The binder, a nanobody, covers a broad surface of the endoribonuclease YbeY from Betaproteobacteria. This surface takes in an exposed β-strand, a patch of arginines and tyrosines, and a group of histidines with the helices and loops around them.

Target sequence: MNPELSLSVQYGVAEPRLPRWRLRRWAQRALDGAARDGLAECARAELSLRLVGQAEGRRLNHAYRERDYATNVLTFEYGTDPLGTARGDIVICVPVLAREAREQGKTLLDHAAHLTVHGVLHALGYDHIKARDARRMEALETAILTGMRIADPYA

Starting binder: ELQLVESGGGLVQAGGSLTVSCAASGSTFRYYTIGWSRQAPGKERELVAEIGRFGSIYYADTVKGRFTISRDNAKNTLYLQMNSLKPEDTAMYYCAASLHYIRLGILIRYWGQGTQVTVSG

In silico complex, binder last:
């Protein structure tokens, strides 16, 4: 049984390599994986994913993390309501994503898939504050990505 | 939860070099964005350099080209190599680790106690 995904994709910058269908596919796979894992017991996820440029990425990171530079991904977890709907916002800074992919020898698509899956899991309440939780999240991320034939990002 | 202990500070002559280190407790170090901030007497704390969980690095303009940040996740250690030191680099240097996501409206960040760097001459 697959949980229902409502994903709003917002383009603060154009990025033809990341069309809505591709982002939705990655987010759905992350949600399906989380449902099989069992930690995120939501029936439904209402998420937004905003692609931003350097200036907006910098402004958001400054406002919410007190750091005046653009970061790759910024996730807001809002929790799960009594009706079982989990909510969150994910912001991906395209220039930072592209730079990191080049520096790490990854394709842009593989890195974007990783950051999207990562952001969705955080929006669903996964974290890495305690070691047990970190191992669970990392194992799940790897399973989701390798199920899409994307190399293990933690190897 | 995450504890940070800085070391390696000291007195150094202008033009010299110094490495400061930050040792982290626990097995979750590699999941944090971690970096160095500094505070000179009478001034506000400023971010010097930071390295993200996915490898992106930021440097303040005042140190770019002179300082190098690196992390060793196997040893739970963050380093700052400081070259071509100037008297203006004199400050207490603090290690800080933070999450890269906002959890229910809260940003989690941990600070060390600091290590003093004094550049004379």
């Amino acid at each position: 049984m697959n949980p229902e995904l409502s994903l709003s994709v917002q383009y603060g910058v154009a990025e033809p390599r990341l069309p809505r269908w591709r982002l939705r596919r990655w987010a759905q796979r992350a949600l399906d994986g989380a449902a099989r894992d069992g930690l995120a017991e939501c029936a439904r996820a209402e998420l937004s994913l905003r692609l931003v440029g350097q200036a907006e990425g910098r402004r958001l990171n400054h406002a919410y993390r007190e750091r005046d530079y653009a970061t790759n991904v910024l996730t807001f977890e809002y929790g799960t309501d009594p009706l079982g709907t989990a909510r969150g916002d994910i912001v991906i800074c395209v220039p930072v994503l592209a730079r990191e992919a080049r520096e790490q020898g990854k394709t842009l698509l593989d890195h974007a898939a990783h950051l999207t899956v990562h952001g969705v899991l955080h929006a669903l309440g996964y974290d890495h504050i305690k070691a047990r939780d970190a191992r669970r999240m990392e194992a799940l991320e790897t399973a989701i990505l390798t199920g899409m034939r994307i190399a293990d990002p933690y190897a | 939860e995450l504890q940070l202990v800085e070391s390696g500070g000291g007195l150094v002559q202008a033009g010299g070099s110094l490495t400061v280190s930050c040792a982290a407790s626990g097995s979750t170090f590699r999941y944090y964005t971690i970096g160095w901030s500094r505070q000179a007497p009478g001034k506000e704390r400023e971010l010097v350099a930071e390295i993200g969980r996915f490898g992106s690095i930021y440097y303040a303009d005042t140190v770019k080209g002179r300082f190098t940040i690196s992390r060793d996740n196997a040893k739970n250690t963050l380093y700052l190599q400081m070259n071509s030191l100037k008297p203006e680099d004199t400050a207490m240097y603090y290690c800080a680790a933070s999450l890269h996501y906002i959890r229910l409206g809260i940003l989690i960040r941990y600070w060390g106690q600091g290590t003093q760097v004094t550049v004379s001459g």

Numbering is sequential along each chain and follows no antibody scheme. At the start, CDR3 pairs with the target strand at T75 and E77, CDR2 reaches from target Y69 to H118, and CDR1 lies against target H128 to E138. All structures and binding outcomes here are computed predictions, not measurements.

## Variant 1: Y101→I

Consider Y101→I, in CDR3. It is predicted to hurt binding badly. The tyrosine rests against target T75, H122, D127 and H128, whereas the isoleucine variant cannot be placed reliably on the target. Isoleucine may fit this spot poorly, but there are no new contacts to show why. The starting design remains the running best.

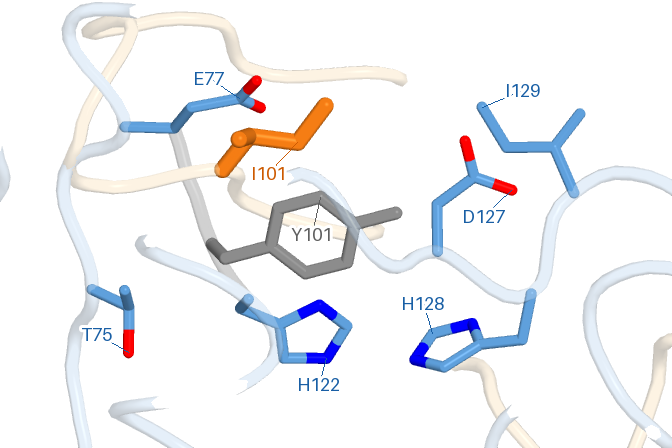
Y101→I laid onto the earlier pose, with the old side chain in gray, the new one in orange and target residues, including T75, H122, D127 and H128, in blue. Throughout, dashed lines are the polar contacts of just the one model drawn; some don't hold up in repeat predictions, and the text doesn't count them.

## Variant 2: T33→Y, R53→V, Y101→H, L107→G

Predicted binding with T33→Y, R53→V, Y101→H and L107→G worsens sharply. Binder Y33 gains a hydrogen bond to target N72, and H101 bonds to target E77 and H122. However, V53 gives up the arginine's hydrogen bonds to target H128 and Y154, and G107 has no side chain to lay against target R65. The new polar contacts apparently fail to repay the losses, though no single substitution can be blamed. None is kept.

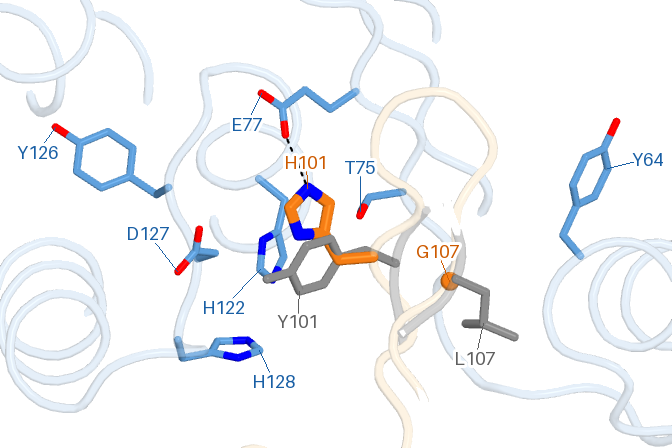
Y101→H and L107→G, with target Y64, T75, E77, H122 and H128.

## Variant 3: L104→K

L104→K in CDR3 is predicted to make the binder tighter than the running best. The lysine keeps the backbone hydrogen bond with target E77 but sheds the leucine's packing against E77 and Y78. Nearby, binder H100 gains a backbone bond with target T75, so better strand pairing may be the reason. A positive charge may also suit the acidic E77, although no salt bridge from the lysine appears. This variant becomes the running best.

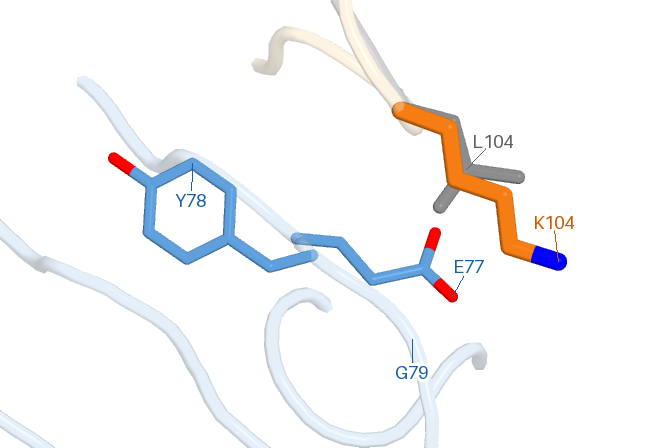
L104→K beside target E77, Y78 and G79.

## Variant 4: S27→V, T33→Y, E50→F, F54→L

Here the substitutions are S27→V and T33→Y in CDR1 with E50→F and F54→L in CDR2: modelled binding worsens greatly. Binder S27 and T33 only graze the target, but E50 forms a salt bridge with target R67 and a hydrogen bond to Y69, while F54 sits against target H111, H114 and L115. The variant has no dependable pose. Losing the CDR2 charge and aromatic ring is a plausible cause, and the set is dropped.

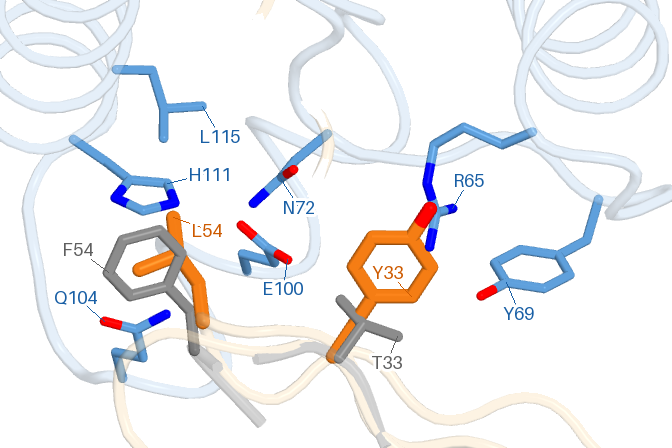
F54→L and T33→Y laid onto the earlier pose, with target R65, Y69, Q104, H111 and L115.

## Variant 5: I108→L

With I108→L installed, the binder is expected to be about equivalent to the running best. Both side chains at this CDR3 position lean on target I129. They share size and hydrophobicity, and the contact seems indifferent to where the chain branches. I108 stays.

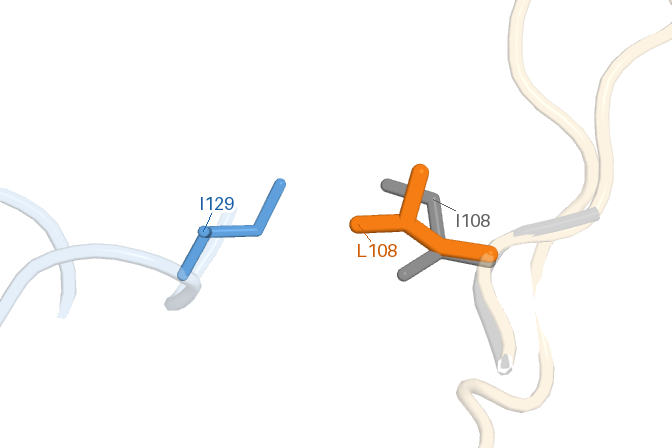
I108→L next to target I129.

## Variant 6: G52→I, Y101→V

Take G52→I together with Y101→V. The pair is predicted to help binding. In CDR2, G52 makes no lasting contact, whereas I52 reaches the ring of target Y69. In CDR3, V101 keeps the packing against target T75 and H122 and lets go of D127 and H128. The backbone of binder R53 also gains a hydrogen bond to target N72.

An aromatic ring at 101 is therefore dispensable in this setting. Valine is one carbon smaller than the isoleucine of variant 1 and may fit more easily, but the gain could equally come from I52. Both substitutions enter the running best.

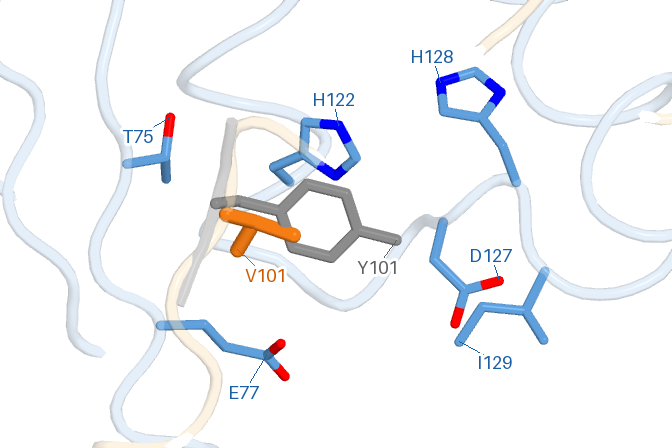
Y101→V among target T75, H122, D127 and H128.

## Variant 7: S27→M, F54→R, V101→I, R103→K

S27→M, F54→R, V101→I and R103→K are predicted to make the binder far looser than the running best. The pose shifts, and M27, R54 and K103 hold no stable contacts. Gone are the packing of binder F54 against target H114, L115, H118 and Y154, and the salt bridges from binder R103 to target E77 and D127. I101 now meets target Y64 instead of T75 and H122. Arginine probably suits the phenylalanine's niche poorly, and isoleucine at 101 is already suspect, but their effects cannot be separated. The running best stands.

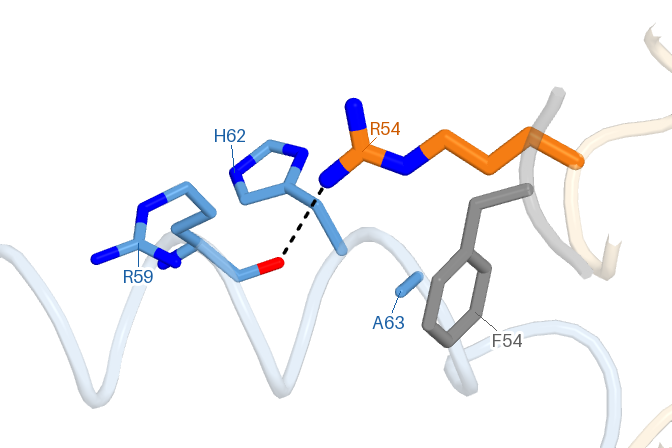
F54→R, with the old binder laid onto the new pose near target R59, H62 and A63.

## Variant 8: T33→N, H100→G

This variant carries T33→N in CDR1 and H100→G in CDR3: computed binding worsens greatly. N33, like the threonine, only brushes target R65. Binder H100 hydrogen-bonds to the target backbone at V73 and T75, while G100 here merely skims the strand. Binder L99 also loses its backbone bond to target R65, and T28 comes away from target K130 and A131. The likely trouble is that these contacts go with nothing gained in return. Neither substitution is kept from this variant.

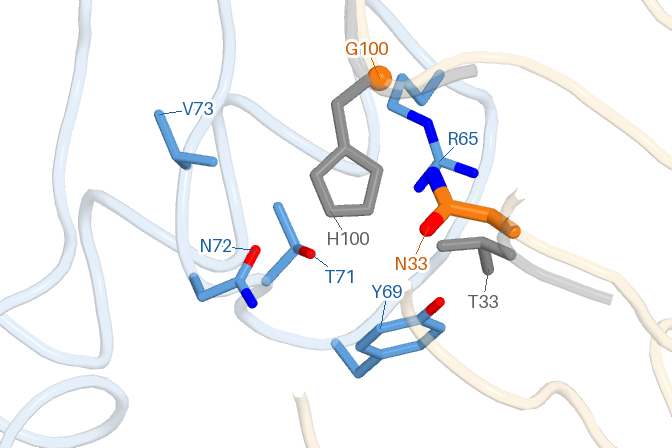
H100→G and T33→N, with target R65, Y69, N72 and V73.

## Variant 9: R30→K

With R30→K in place, the binder is predicted to do about as well as before. Either residue at this CDR1 position forms a salt bridge with target E138, which suggests that the contact needs a positive charge more than a particular shape. R30 stays.

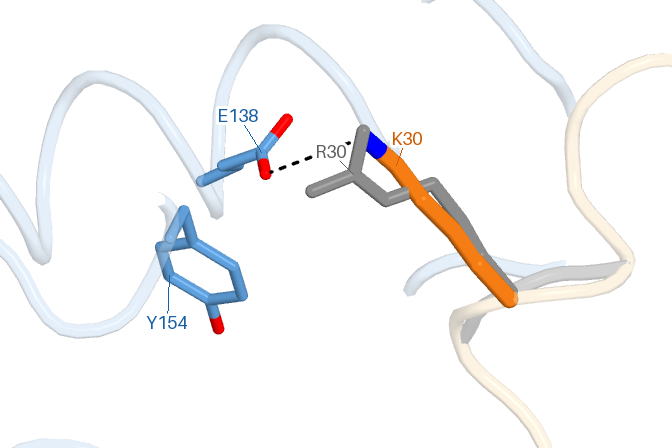
R30→K with target E138 and Y154.

## Variant 10: Y32→F

Now consider Y32→F, also in CDR1. It leaves predicted binding essentially unchanged. Both rings make only glancing contact with target H128 and I129, so the hydroxyl seems to contribute little here. Binder T28 picks up packing against I129 without evident benefit, and the running best keeps Y32.

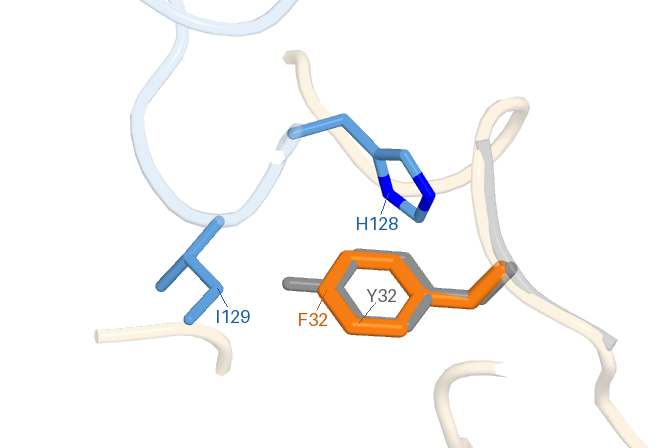
Y32→F beside target H128 and I129.

## Variant 11: S27→R, L107→F

Modelled binding with S27→R and L107→F worsens. Binder S27 hardly reaches target A131, whereas R27 lies along target I129 and K130 and bonds to the I129 backbone. F107 rests on target R65, as the leucine does. Elsewhere, binder L47 loses its packing against target Y69, and binder S56 and R103 lose hydrogen bonds to target E100 and G125, respectively. A local gain may thus be costing fit across the wider interface. The pair is dropped.

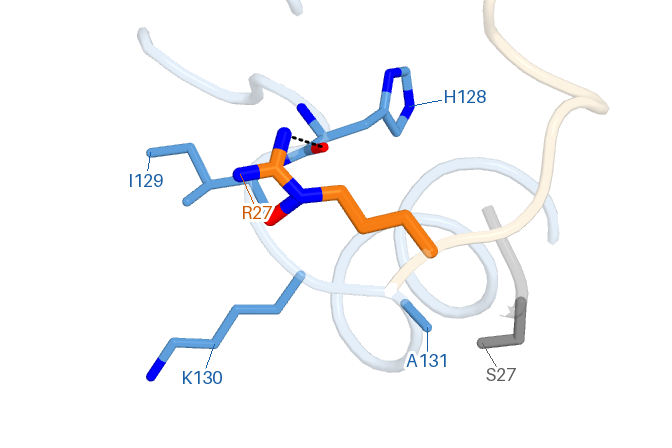
S27→R alongside target H128, I129, K130 and A131.

## Variant 12: E50→Y, R109→D

E50→Y and R109→D are expected to give a much looser binder than the running best. No trustworthy pose emerges, so only the old contacts offer clues. Tyrosine cannot reproduce the salt bridge from binder E50 to target R67. Binder R109 sits close to the like charges of target R65 and R67, but it also bonds to the R65 backbone and pairs with target E66, which aspartate could repel. As in variant 4, an aromatic at 50 accompanies a large loss, though neither variant isolates it. The running best is unchanged.

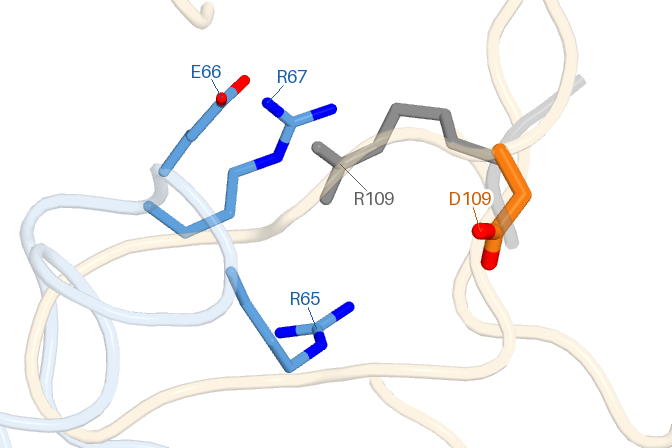
R109→D laid onto the earlier pose, with target R65, E66 and R67.

## Variant 13: T33→D, S98→D, H100→G, R109→T

The substitutions in question are T33→D, S98→D, H100→G and R109→T: predicted binding improves. Binder D33 turns a marginal contact into a salt bridge with target R65, and D98 replaces the serine's hydrogen bond with salt bridges to target R65 and R67. T109 makes no lasting contact, giving up the pairing with target E66 but removing a positive charge from beside those arginines. Better charge complementarity is the likely explanation, with the credit belonging to the set.

Unlike in variant 8, G100 keeps the backbone bond with target T75, so the effect of glycine seems to depend on its surroundings. All four substitutions join the running best.

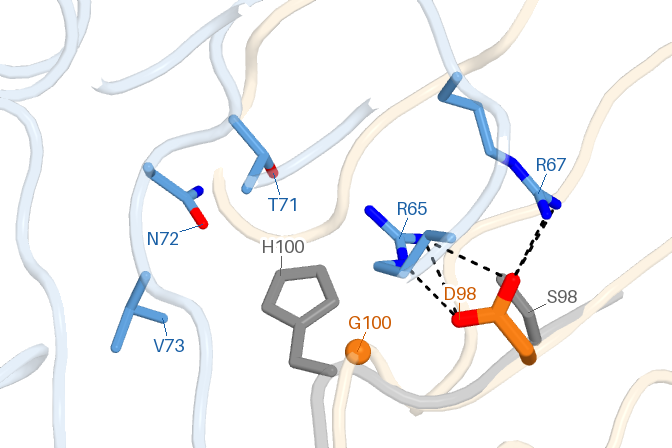
H100→G and S98→D, with target R65, R67, N72 and V73.

## Variant 14: I52→V, R53→Y

With I52→V and R53→Y installed in CDR2, the binder is modelled as roughly equivalent. The smaller V52 still touches target Y69. Y53 trades the arginine's backbone bond to target N72 for packing against target H118 and Y154 and a hydrogen bond to Y154. The exchange appears to even out, and I52 and R53 stay.

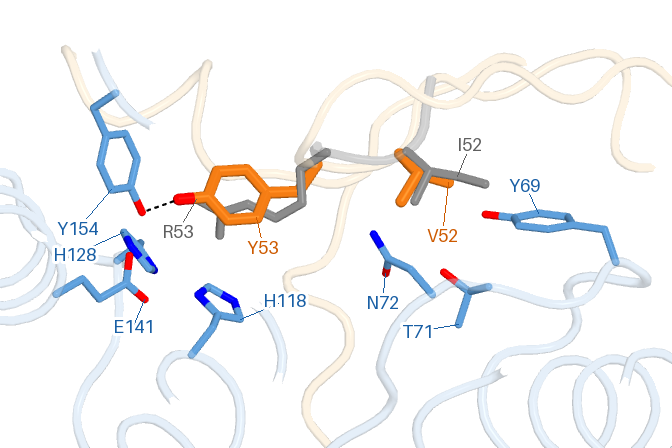
R53→Y and I52→V, with target Y69, N72, H118 and Y154.

## Variant 15: T28→S, K104→A

Take T28→S in CDR1 with K104→A in CDR3. They are predicted to hurt binding. Lacking the threonine's methyl group, S28 no longer rests against target H128 and A131. A104 only grazes target E77, losing the lysine's backbone bond there and the packing against target Y78 that it has in the running best. Either trimmed side chain could account for the decline, and neither is kept.

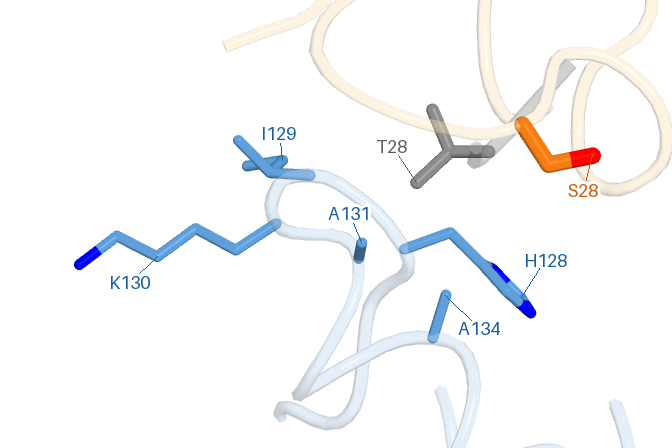
T28→S near target H128, K130, A131 and A134.

## The overall best

Variant 13 is the overall best, with predicted binding far better than that of the starting design. It carries T33→D, G52→I, S98→D, H100→G, Y101→V, L104→K and R109→T, and its interface is modelled with confidence.

Final binder: ELQLVESGGGLVQAGGSLTVSCAASGSTFRYYDIGWSRQAPGKERELVAEIIRFGSIYYADTVKGRFTISRDNAKNTLYLQMNSLKPEDTAMYYCAADLGVIRKGILITYWGQGTQVTVSG

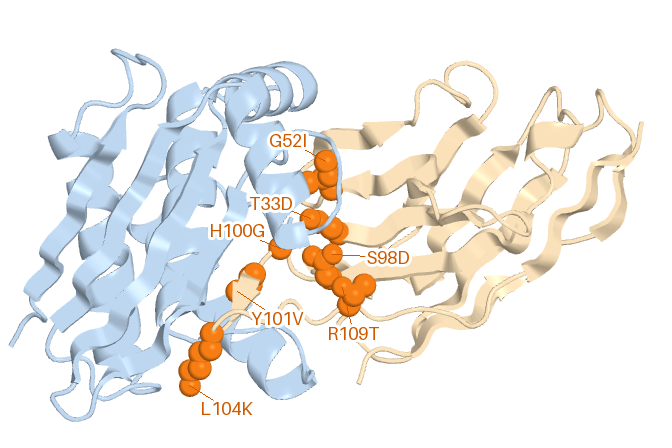
The whole final complex, with the target in pale blue, the binder in pale orange and the side chains that differ from the start as orange spheres.

## What this target wants

The predictions favor acidic side chains facing target R65 and R67, supplied by binder D33, E50 and D98, with a neutral residue at 109. Beside them, isoleucine or valine at binder position 52 joins L47 and Y58 against target Y69.

Along the target strand, they favor a CDR3 whose backbone pairs with T75 and E77 through binder positions 100, 102 and 104. The preferred side chains are a compact valine at 101, a hydrophobic residue such as the unvaried I102, and lysine over leucine at 104. Glycine at 100 fares well in company with the acidic substitutions, but poorly with N33.

Elsewhere, the best design keeps an aromatic F54 against target H114, L115 and H118, T28 against target H128 and A131, and a positive charge at 30 opposite target E138. The predictions argue most directly against isoleucine at 101. On the weaker evidence of combined substitutions, they also disfavor aromatics at 33 or 50, replacing F54, and trimming the side chains at 28, 104 or 107.